Researcher: Our target is a DUF4157 domain-containing protein from Bacteriovoracaceae: MKKLSLFLLTVMSLNLFANGPAPAQLRYTEEFILEQVLKLKNWEYRPDVPMPSFHYASKTPLEVFQNAIEEQWGMRPDLITNAFAVKHNMIFILDEAVYYESKGRCMDDSVAHELTHYVQSKYRGWDMNDDSLEWDAIDIQTQFREKFCK

The starting design is a 91-residue minibinder: DDDDDDDDFENAKLKISIDEDKGRFDLEYFYRTNGRDHIIVVFYDNDDGDPFAFYFIKRFLSMLEKLYKKKNYKILLRLILRMIDQFDLDV

Predicted complex (target, then binder):
């Protein structure tokens, strides 16, 4: 049995992705970003409220996103984008580095946006059908970006 | 459940124009809330020739059209606003 031949085939298959986009990296931890979101909202951290799970597009099967968001969006998306799946307590983040670097942003501000929806829902029990909550999340994201993405 | 706001969006209209050769798109979304007409106009030009950025945007636009066909106008508005901020688009 020639393990070297199998290894070479495996390595060459992995190298098919060497020319694709690299995943973006967070500058800060998810916990730090939550802390800043709460500080910007002047809200207290609640250790009794379960943290969301974080799912970055480069590591997440599309079906996982579809199953989590279908009820909330009324459709099965054909790509992963930034979202908070309220029922499942899941945050999905598009982590393509080229997207953030070419736009002068950091992925951390997108995480802040979805964490704002997390605290709106899970800390305060606000009605996530209220359109003003999207403006609130954009506002928090903008403030985070100005402080931390420069 | 008691979301009467959906009737405010009954006249919503989405128009998307994509120029694949130039990597550009225009989006117009007309909607009415509380008796007031609104319009969002979005422009994108892939000047840097970034194939991944435009590829993702095209797929996102396809998702918006699916929401429009299903008449999910309130969700459609939310995702247009997210797209503008997420992609830093011109409005």
């Amino acid at each position: 049995m020639k393990k070297l031949s199998l290894f070479l085939l495996t390595v060459m298959s992995l190298n098919l992705f060497a020319n694709g986009p690299a995943p973006a990296q967070l500058r800060y931890t998810e916990e730090f970003i939550l802390e800043q979101v709460l500080k910007l909202k002047n809200w207290e951290y609640r250790p009794d409220v379960p943290m969301p799970s974080f799912h970055y597009a480069s590591k997440t099967p599309l079906e996982v996103f579809q199953n989590a968001i279908e009820e909330q969006w009324g459709m099965r998306p054909d790509l992963i984008t930034n979202a908070f799946a309220v029922k499942h307590n899941m945050i999905f983040i598009l982590d393509e580095a080229v997207y953030y670097e070419s736009k002068g942003r950091c992925m951390d501000d997108s995480v802040a946006h979805e964490l704002t929806h997390y605290v709106q829902s899970k800390y305060r029990g606000w009605d996530m059908n209220d359109d003003s909550l999207e403006w609130d999340a954009i506002d928090i994201q903008t403030q985070f970006r100005e402080k931390f993405c420069k | 459940d008691d979301d009467d706001d959906d009737d405010d969006f009954e006249n919503a209209k989405l128009k998307i124009s994509i120029d694949e050769d130039k990597g550009r798109f225009d989006l117009e979304y007309f909607y009415r809330t509380n008796g007031r007409d609104h319009i969002i106009v979005v422009f994108y030009d892939n000047d840097d020739g970034d194939p991944f950025a435009f590829y993702f945007i095209k797929r996102f636009l396809s998702m918006l059209e699916k929401l429009y066909k299903k008449k999910n106008y309130k969700i459609l508005l939310r995702l247009i606003l997210r797209m503008i901020d997420q992609f830093d688009l011109d409005v």

How does it sit?

Modeller: The structures and binding effects here are predictions, so experiments might show otherwise. On the binder's helix 2, Phe52 and Phe56 cover the target's Pro21, Leu94 and Val98, while Met63 lies against Trp73, Met75 and Pro77. On helix 3, binder Ile75 and Leu79 also meet target Trp73, and binder Arg82 pairs with target Glu114 and Glu134.

Researcher: Does R59E+D85Q+Q86K hurt binding?

Modeller: Yes, predicted binding falls sharply. Binder Arg59 originally hydrogen-bonds to the target's Asp78 backbone, Asp85 pairs with target Arg145, and Gln86 bonds to target Thr81. All three mutations alter charge, but the variant has no reliable pose to show which matters. The start remains our reference, the design to beat.

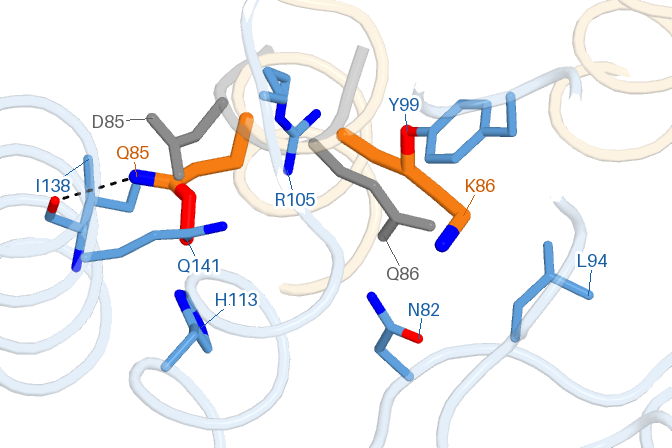
Q86K and D85Q, with old side chains gray, new ones orange, and target residues including Asn82, Arg105 and Gln141 blue. Dashes in these pictures mark polar contacts in a single prediction; the discussion ignores those that don't recur across predictions.

Researcher: Is it correct that F56G+R59F+K66N outperforms the reference?

Modeller: No, it is predicted to do far worse, and its placement is uncertain. Gly56 lacks the ring that covers target Leu94, Phe59 replaces a hydrogen-bond donor, and Asn66 cannot keep lysine's salt bridge to target Asp78. Glycine may also loosen the helix.

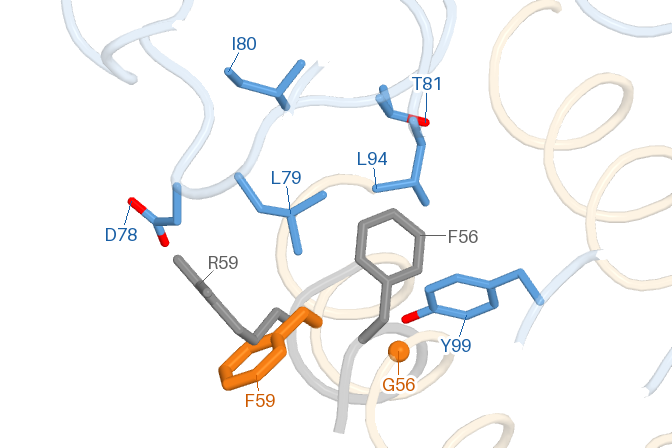
F56G and R59F with target Asp78, Leu79 and Leu94.

Researcher: Would D50N+A53V+L81Y make a stronger or weaker binder?

Modeller: Stronger, by prediction, so it becomes the reference. Binder Tyr81 rests on target Trp135 as leucine does, perhaps benefiting from the meeting of two aromatic rings. Binder Asn50 stays peripheral, and Val53 newly grazes target Val98 and Ser102. These small contact changes don't single out a cause.

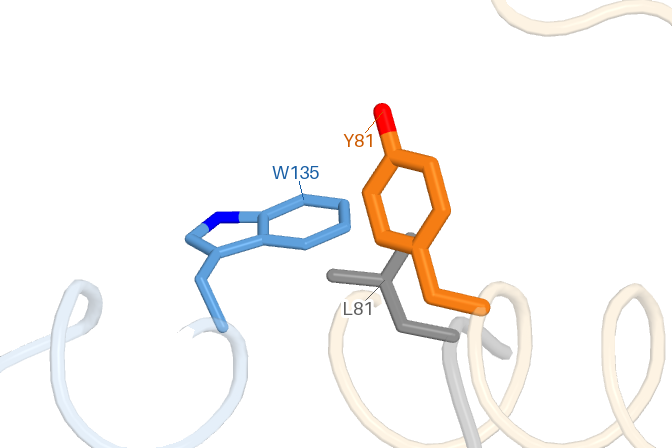
L81Y with target Trp135.

Researcher: With F9V+N72D+K74R, would binding suffer?

Modeller: Yes, modelled binding suffers badly, and no dependable pose emerges. In the reference, binder Asn72 and Lys74 bond to the backbone of target Trp73 and Asn129 respectively, while Phe9 makes no lasting contact. Aspartate's side chain cannot donate a hydrogen bond as asparagine's can, which might contribute.

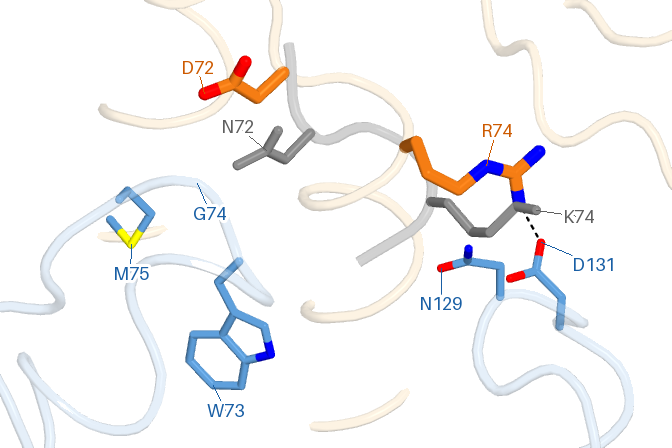
K74R and N72D with target Trp73, Asn129 and Asp131.

Researcher: Would K74Q+L79K bind better or worse than the reference?

Modeller: Worse, the prediction says. Binder Gln74 keeps the backbone bond to target Asn129 and adds a hydrogen bond to Asp131. Binder Lys79 still touches target Trp73, but putting a charge where leucine meets that ring is plausibly costly.

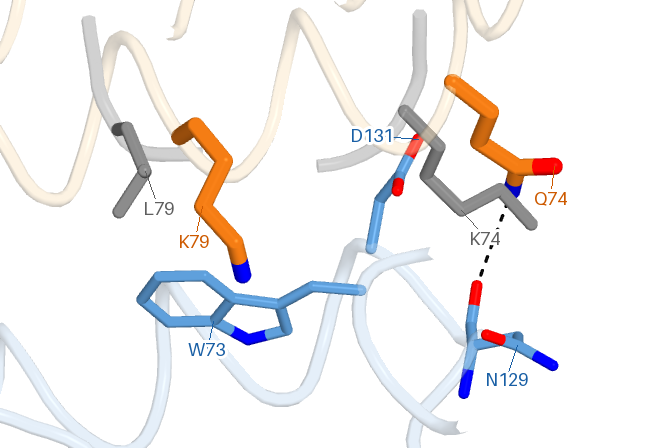
K74Q and L79K with target Trp73, Asn129 and Asp131.

Researcher: Does Y55D+F56Y+D85N improve the fit at the interface?

Modeller: Yes, computed binding improves, and this becomes the reference. Binder Tyr56 keeps target Leu94 and Tyr99, trades Glu96 and Val98 for Leu79, and hydrogen-bonds to the Ile80 backbone. Its hydroxyl may anchor the ring, though no variant isolates it. Binder Asn85 gives up salt bridges to target Arg105 and Arg145 and meets Ile138, while binder Asp55 stays off the interface.

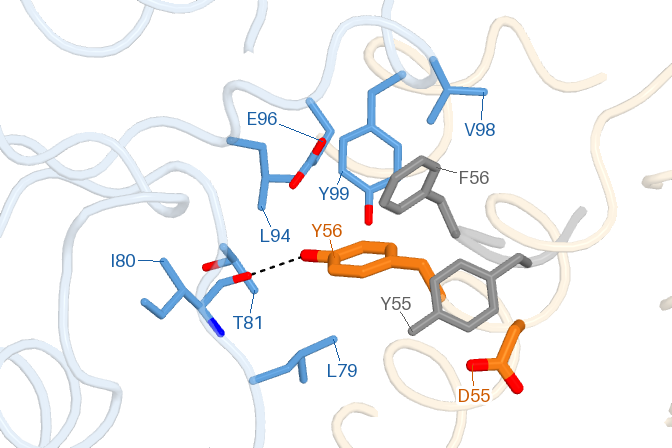
F56Y and Y55D with target Leu79, Ile80, Leu94 and Tyr99.

Researcher: Does F52L+F87I hurt binding?

Modeller: Yes, it is expected to. Binder Phe52 spans target Glu96, Val98 and Tyr99, whereas the smaller leucine settles on Pro21. Binder Ile87 engages target Tyr99 more closely than phenylalanine, so lost coverage at position 52 seems the likelier cost.

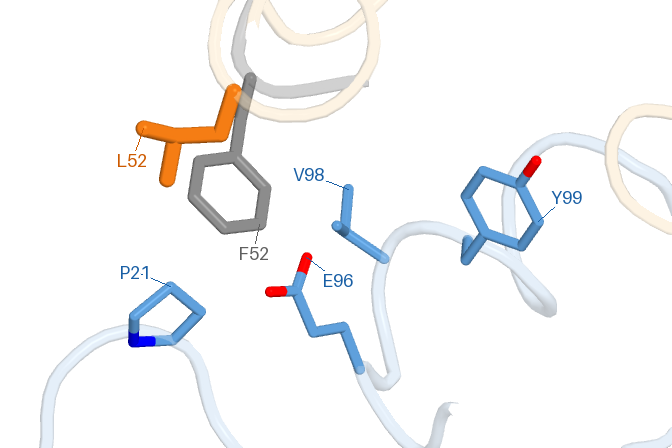
F52L with target Pro21, Glu96, Val98 and Tyr99.

Researcher: Is it fair to say V53T+L67Y+I75N outperforms the reference?

Modeller: No, it underperforms in the predictions. Binder Thr53 loses most of valine's contact with target Val98 and Tyr99, while Tyr67 stays on target Met75. Binder Asn75 remains against target Trp73 and gains a bond to its backbone. More polar side chains probably suit these greasy surfaces less well.

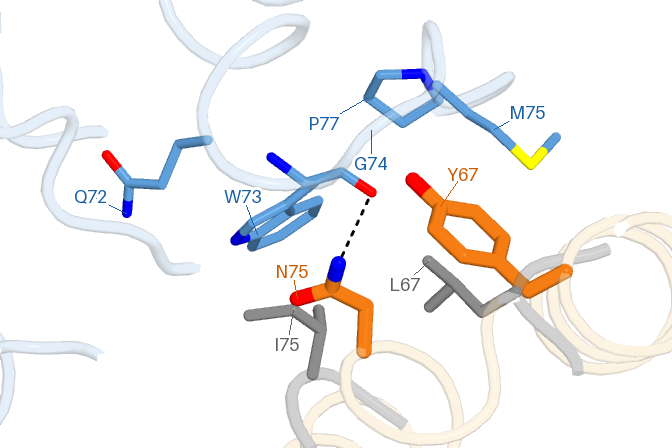
I75N and L67Y with target Trp73 and Met75.

Researcher: Would you call F60Y+M63K a stronger or weaker binder?

Modeller: Much weaker, as modelled. Binder Met63 nestles among target Trp73, Pro77, Leu79 and Thr81, but lysine reaches only Met75. Binder Tyr60 retains the contact with target Thr81, so I suspect the charge at 63 is poorly tolerated in this largely nonpolar patch.

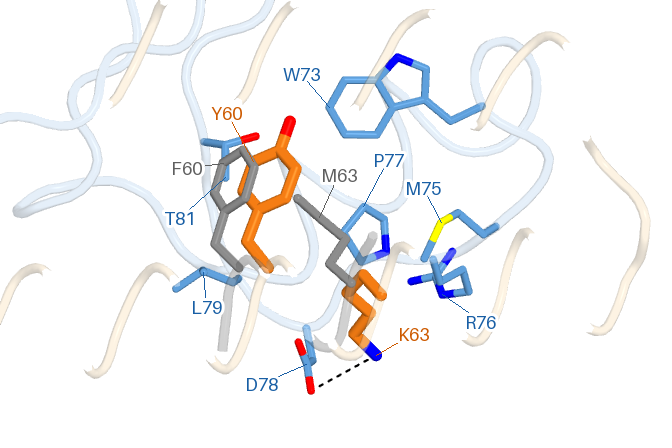
M63K and F60Y with target Trp73, Met75, Pro77 and Thr81.

Researcher: Would binding suffer with D47Q+F87D+D88Y?

Modeller: Yes, the predicted loss is large. Binder position 87 swaps a light touch on target Tyr99 for a backbone bond to Arg105, and position 88 shifts from near target Arg105 onto Leu94. Binder Gln47 stays clear. The binder's tail may be rearranging unfavorably, but the contacts don't explain so large a drop.

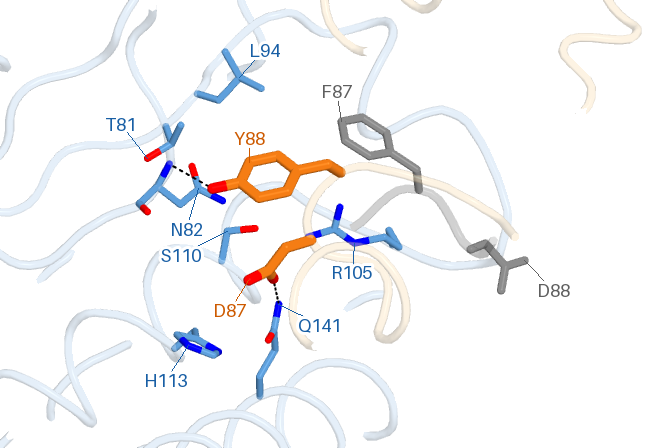
F87D and D88Y, with the old binder laid onto the new pose, and target Leu94 and Arg105.

Researcher: Would D48G+R82H bind better or worse?

Modeller: Neither; predicted binding is about the same, and the reference stays. Binder His82 loses arginine's salt bridges to target Glu114 and Glu134 and bonds to His113 and His117, instead bonding to Thr81 and leaning on Asn82. Binder Gly48 makes no stable contact. Arginine's network seems dispensable, or new contacts between binder Arg78 and target Asn129 compensate.

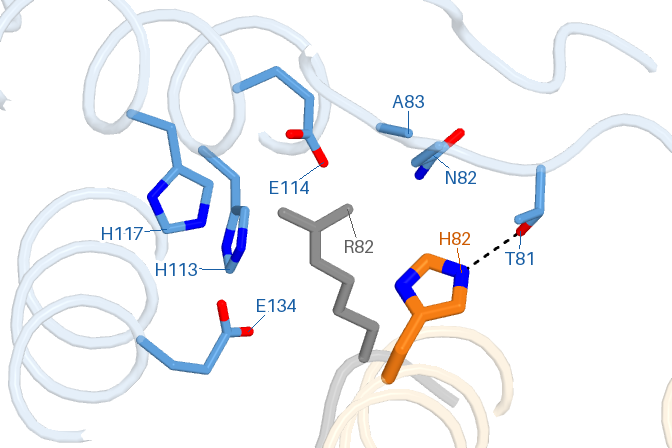
R82H with target Thr81, Asn82, Glu114 and Glu134.

Researcher: Does D48G+K74E improve complementarity?

Modeller: No, computed binding is essentially unchanged, so neither mutation is kept. Binder Lys74 only brushes target Asn129 and Asp131, and glutamate puts a like charge near the latter. Such a marginal position may tolerate the repulsion. Binder Gly48 again sits apart.

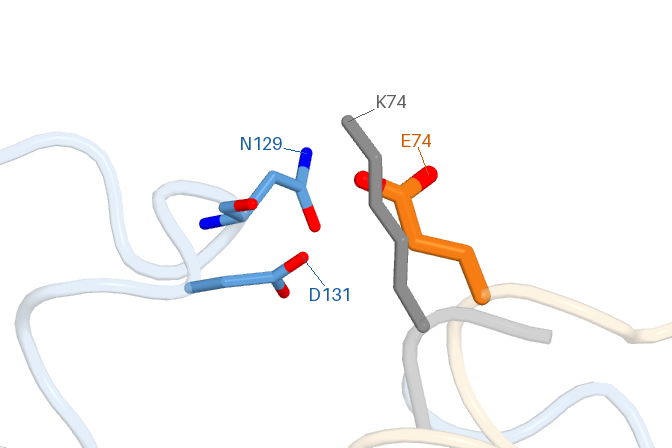
K74E with target Asn129 and Asp131.

Researcher: Does R59I+Q86T hurt binding?

Modeller: Yes, modelled binding weakens. Binder Ile59 keeps arginine's contact with target Leu79 and adds Asp78. Binder Thr86 loses glutamine's hydrogen bond to target Asn82, making a backbone bond to Arg105. Threonine's shorter reach could matter, as could removing a positive charge near target Asp78.

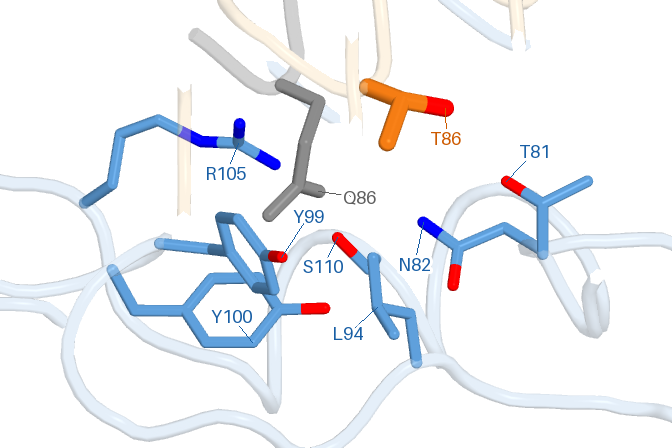
Q86T with target Thr81, Asn82 and Arg105.

Researcher: Is it correct that I75F+Q86L+F87E outperforms the reference?

Modeller: No, it is predicted to fall far short. Binder Phe75 still meets target Trp73, Leu86 loses the bond to target Asn82, and Glu87 brings a charge against target Tyr99. Extra bulk, the missing bond and that charge might each contribute.

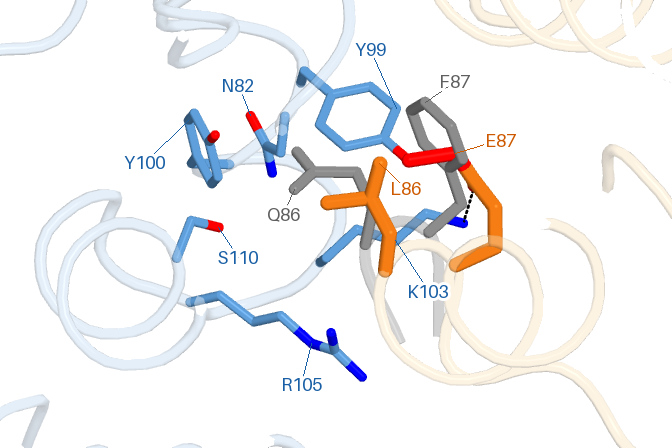
Q86L and F87E with target Asn82, Tyr99 and Arg105.

Researcher: Would F52Y+R82K give a stronger or weaker binder?

Modeller: Stronger, by prediction, and both mutations are kept. Binder Tyr52 preserves the ring's contacts with target Glu96, Val98 and Tyr99, adds Pro21, and hydrogen-bonds to Glu96. Binder Lys82 retains the bond to target Asn82's backbone and the Glu114 salt bridge, but drops His113, His117 and Glu134. Binder Arg78 also gains bonds to target Asn129. The new hydroxyl is a plausible contributor, though the mutations come together.

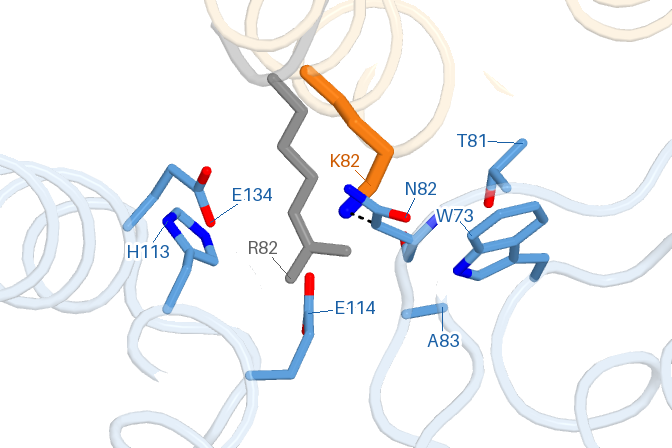
R82K with target Asn82, Glu114 and Glu134.

Researcher: Which design is best overall?

Modeller: The one carrying D50N+F52Y+A53V+Y55D+F56Y+L81Y+R82K+D85N: DDDDDDDDFENAKLKISIDEDKGRFDLEYFYRTNGRDHIIVVFYDNDDGNPYVFDYIKRFLSMLEKLYKKKNYKILLRLIYKMINQFDLDV

It is predicted to bind far better than the start, with a confidently modelled interface.

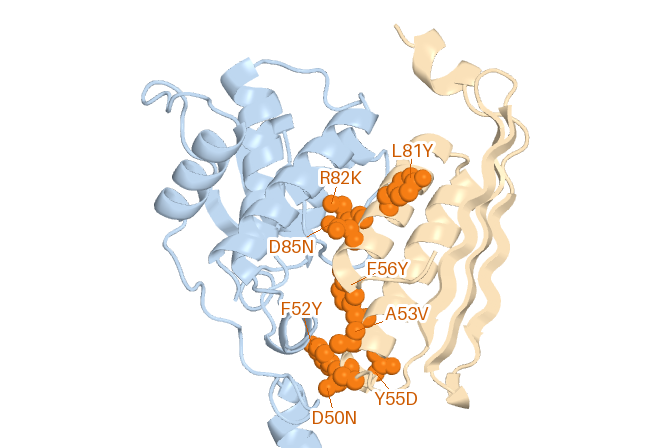
The final complex, with the target pale blue, the binder pale orange, and side chains that differ from the start as orange spheres.

Researcher: What does this target want from a binder?

Modeller: The predictions favor nonpolar packing edged with hydrogen bonds, though grouped mutations make each preference an inference. They favor tyrosines at binder positions 52 and 56, with valine at 53, covering the target's Leu94, Val98 and Tyr99 while bonding to Glu96 and the Ile80 backbone. Binder positions 63, 67, 75 and 79 suit hydrophobic side chains around target Trp73 and Met75, and tyrosine at 81 suits target Trp135. Lysine at binder position 82 can pair with target Glu114, and neutral asparagine serves at 85.

They disfavor charged or polar replacements against the target's Trp73 patch, and losing the rings at binder positions 52 and 56. They also favor keeping binder Arg59, Gln86 and Phe87, since every variant that changes one is predicted to bind less well.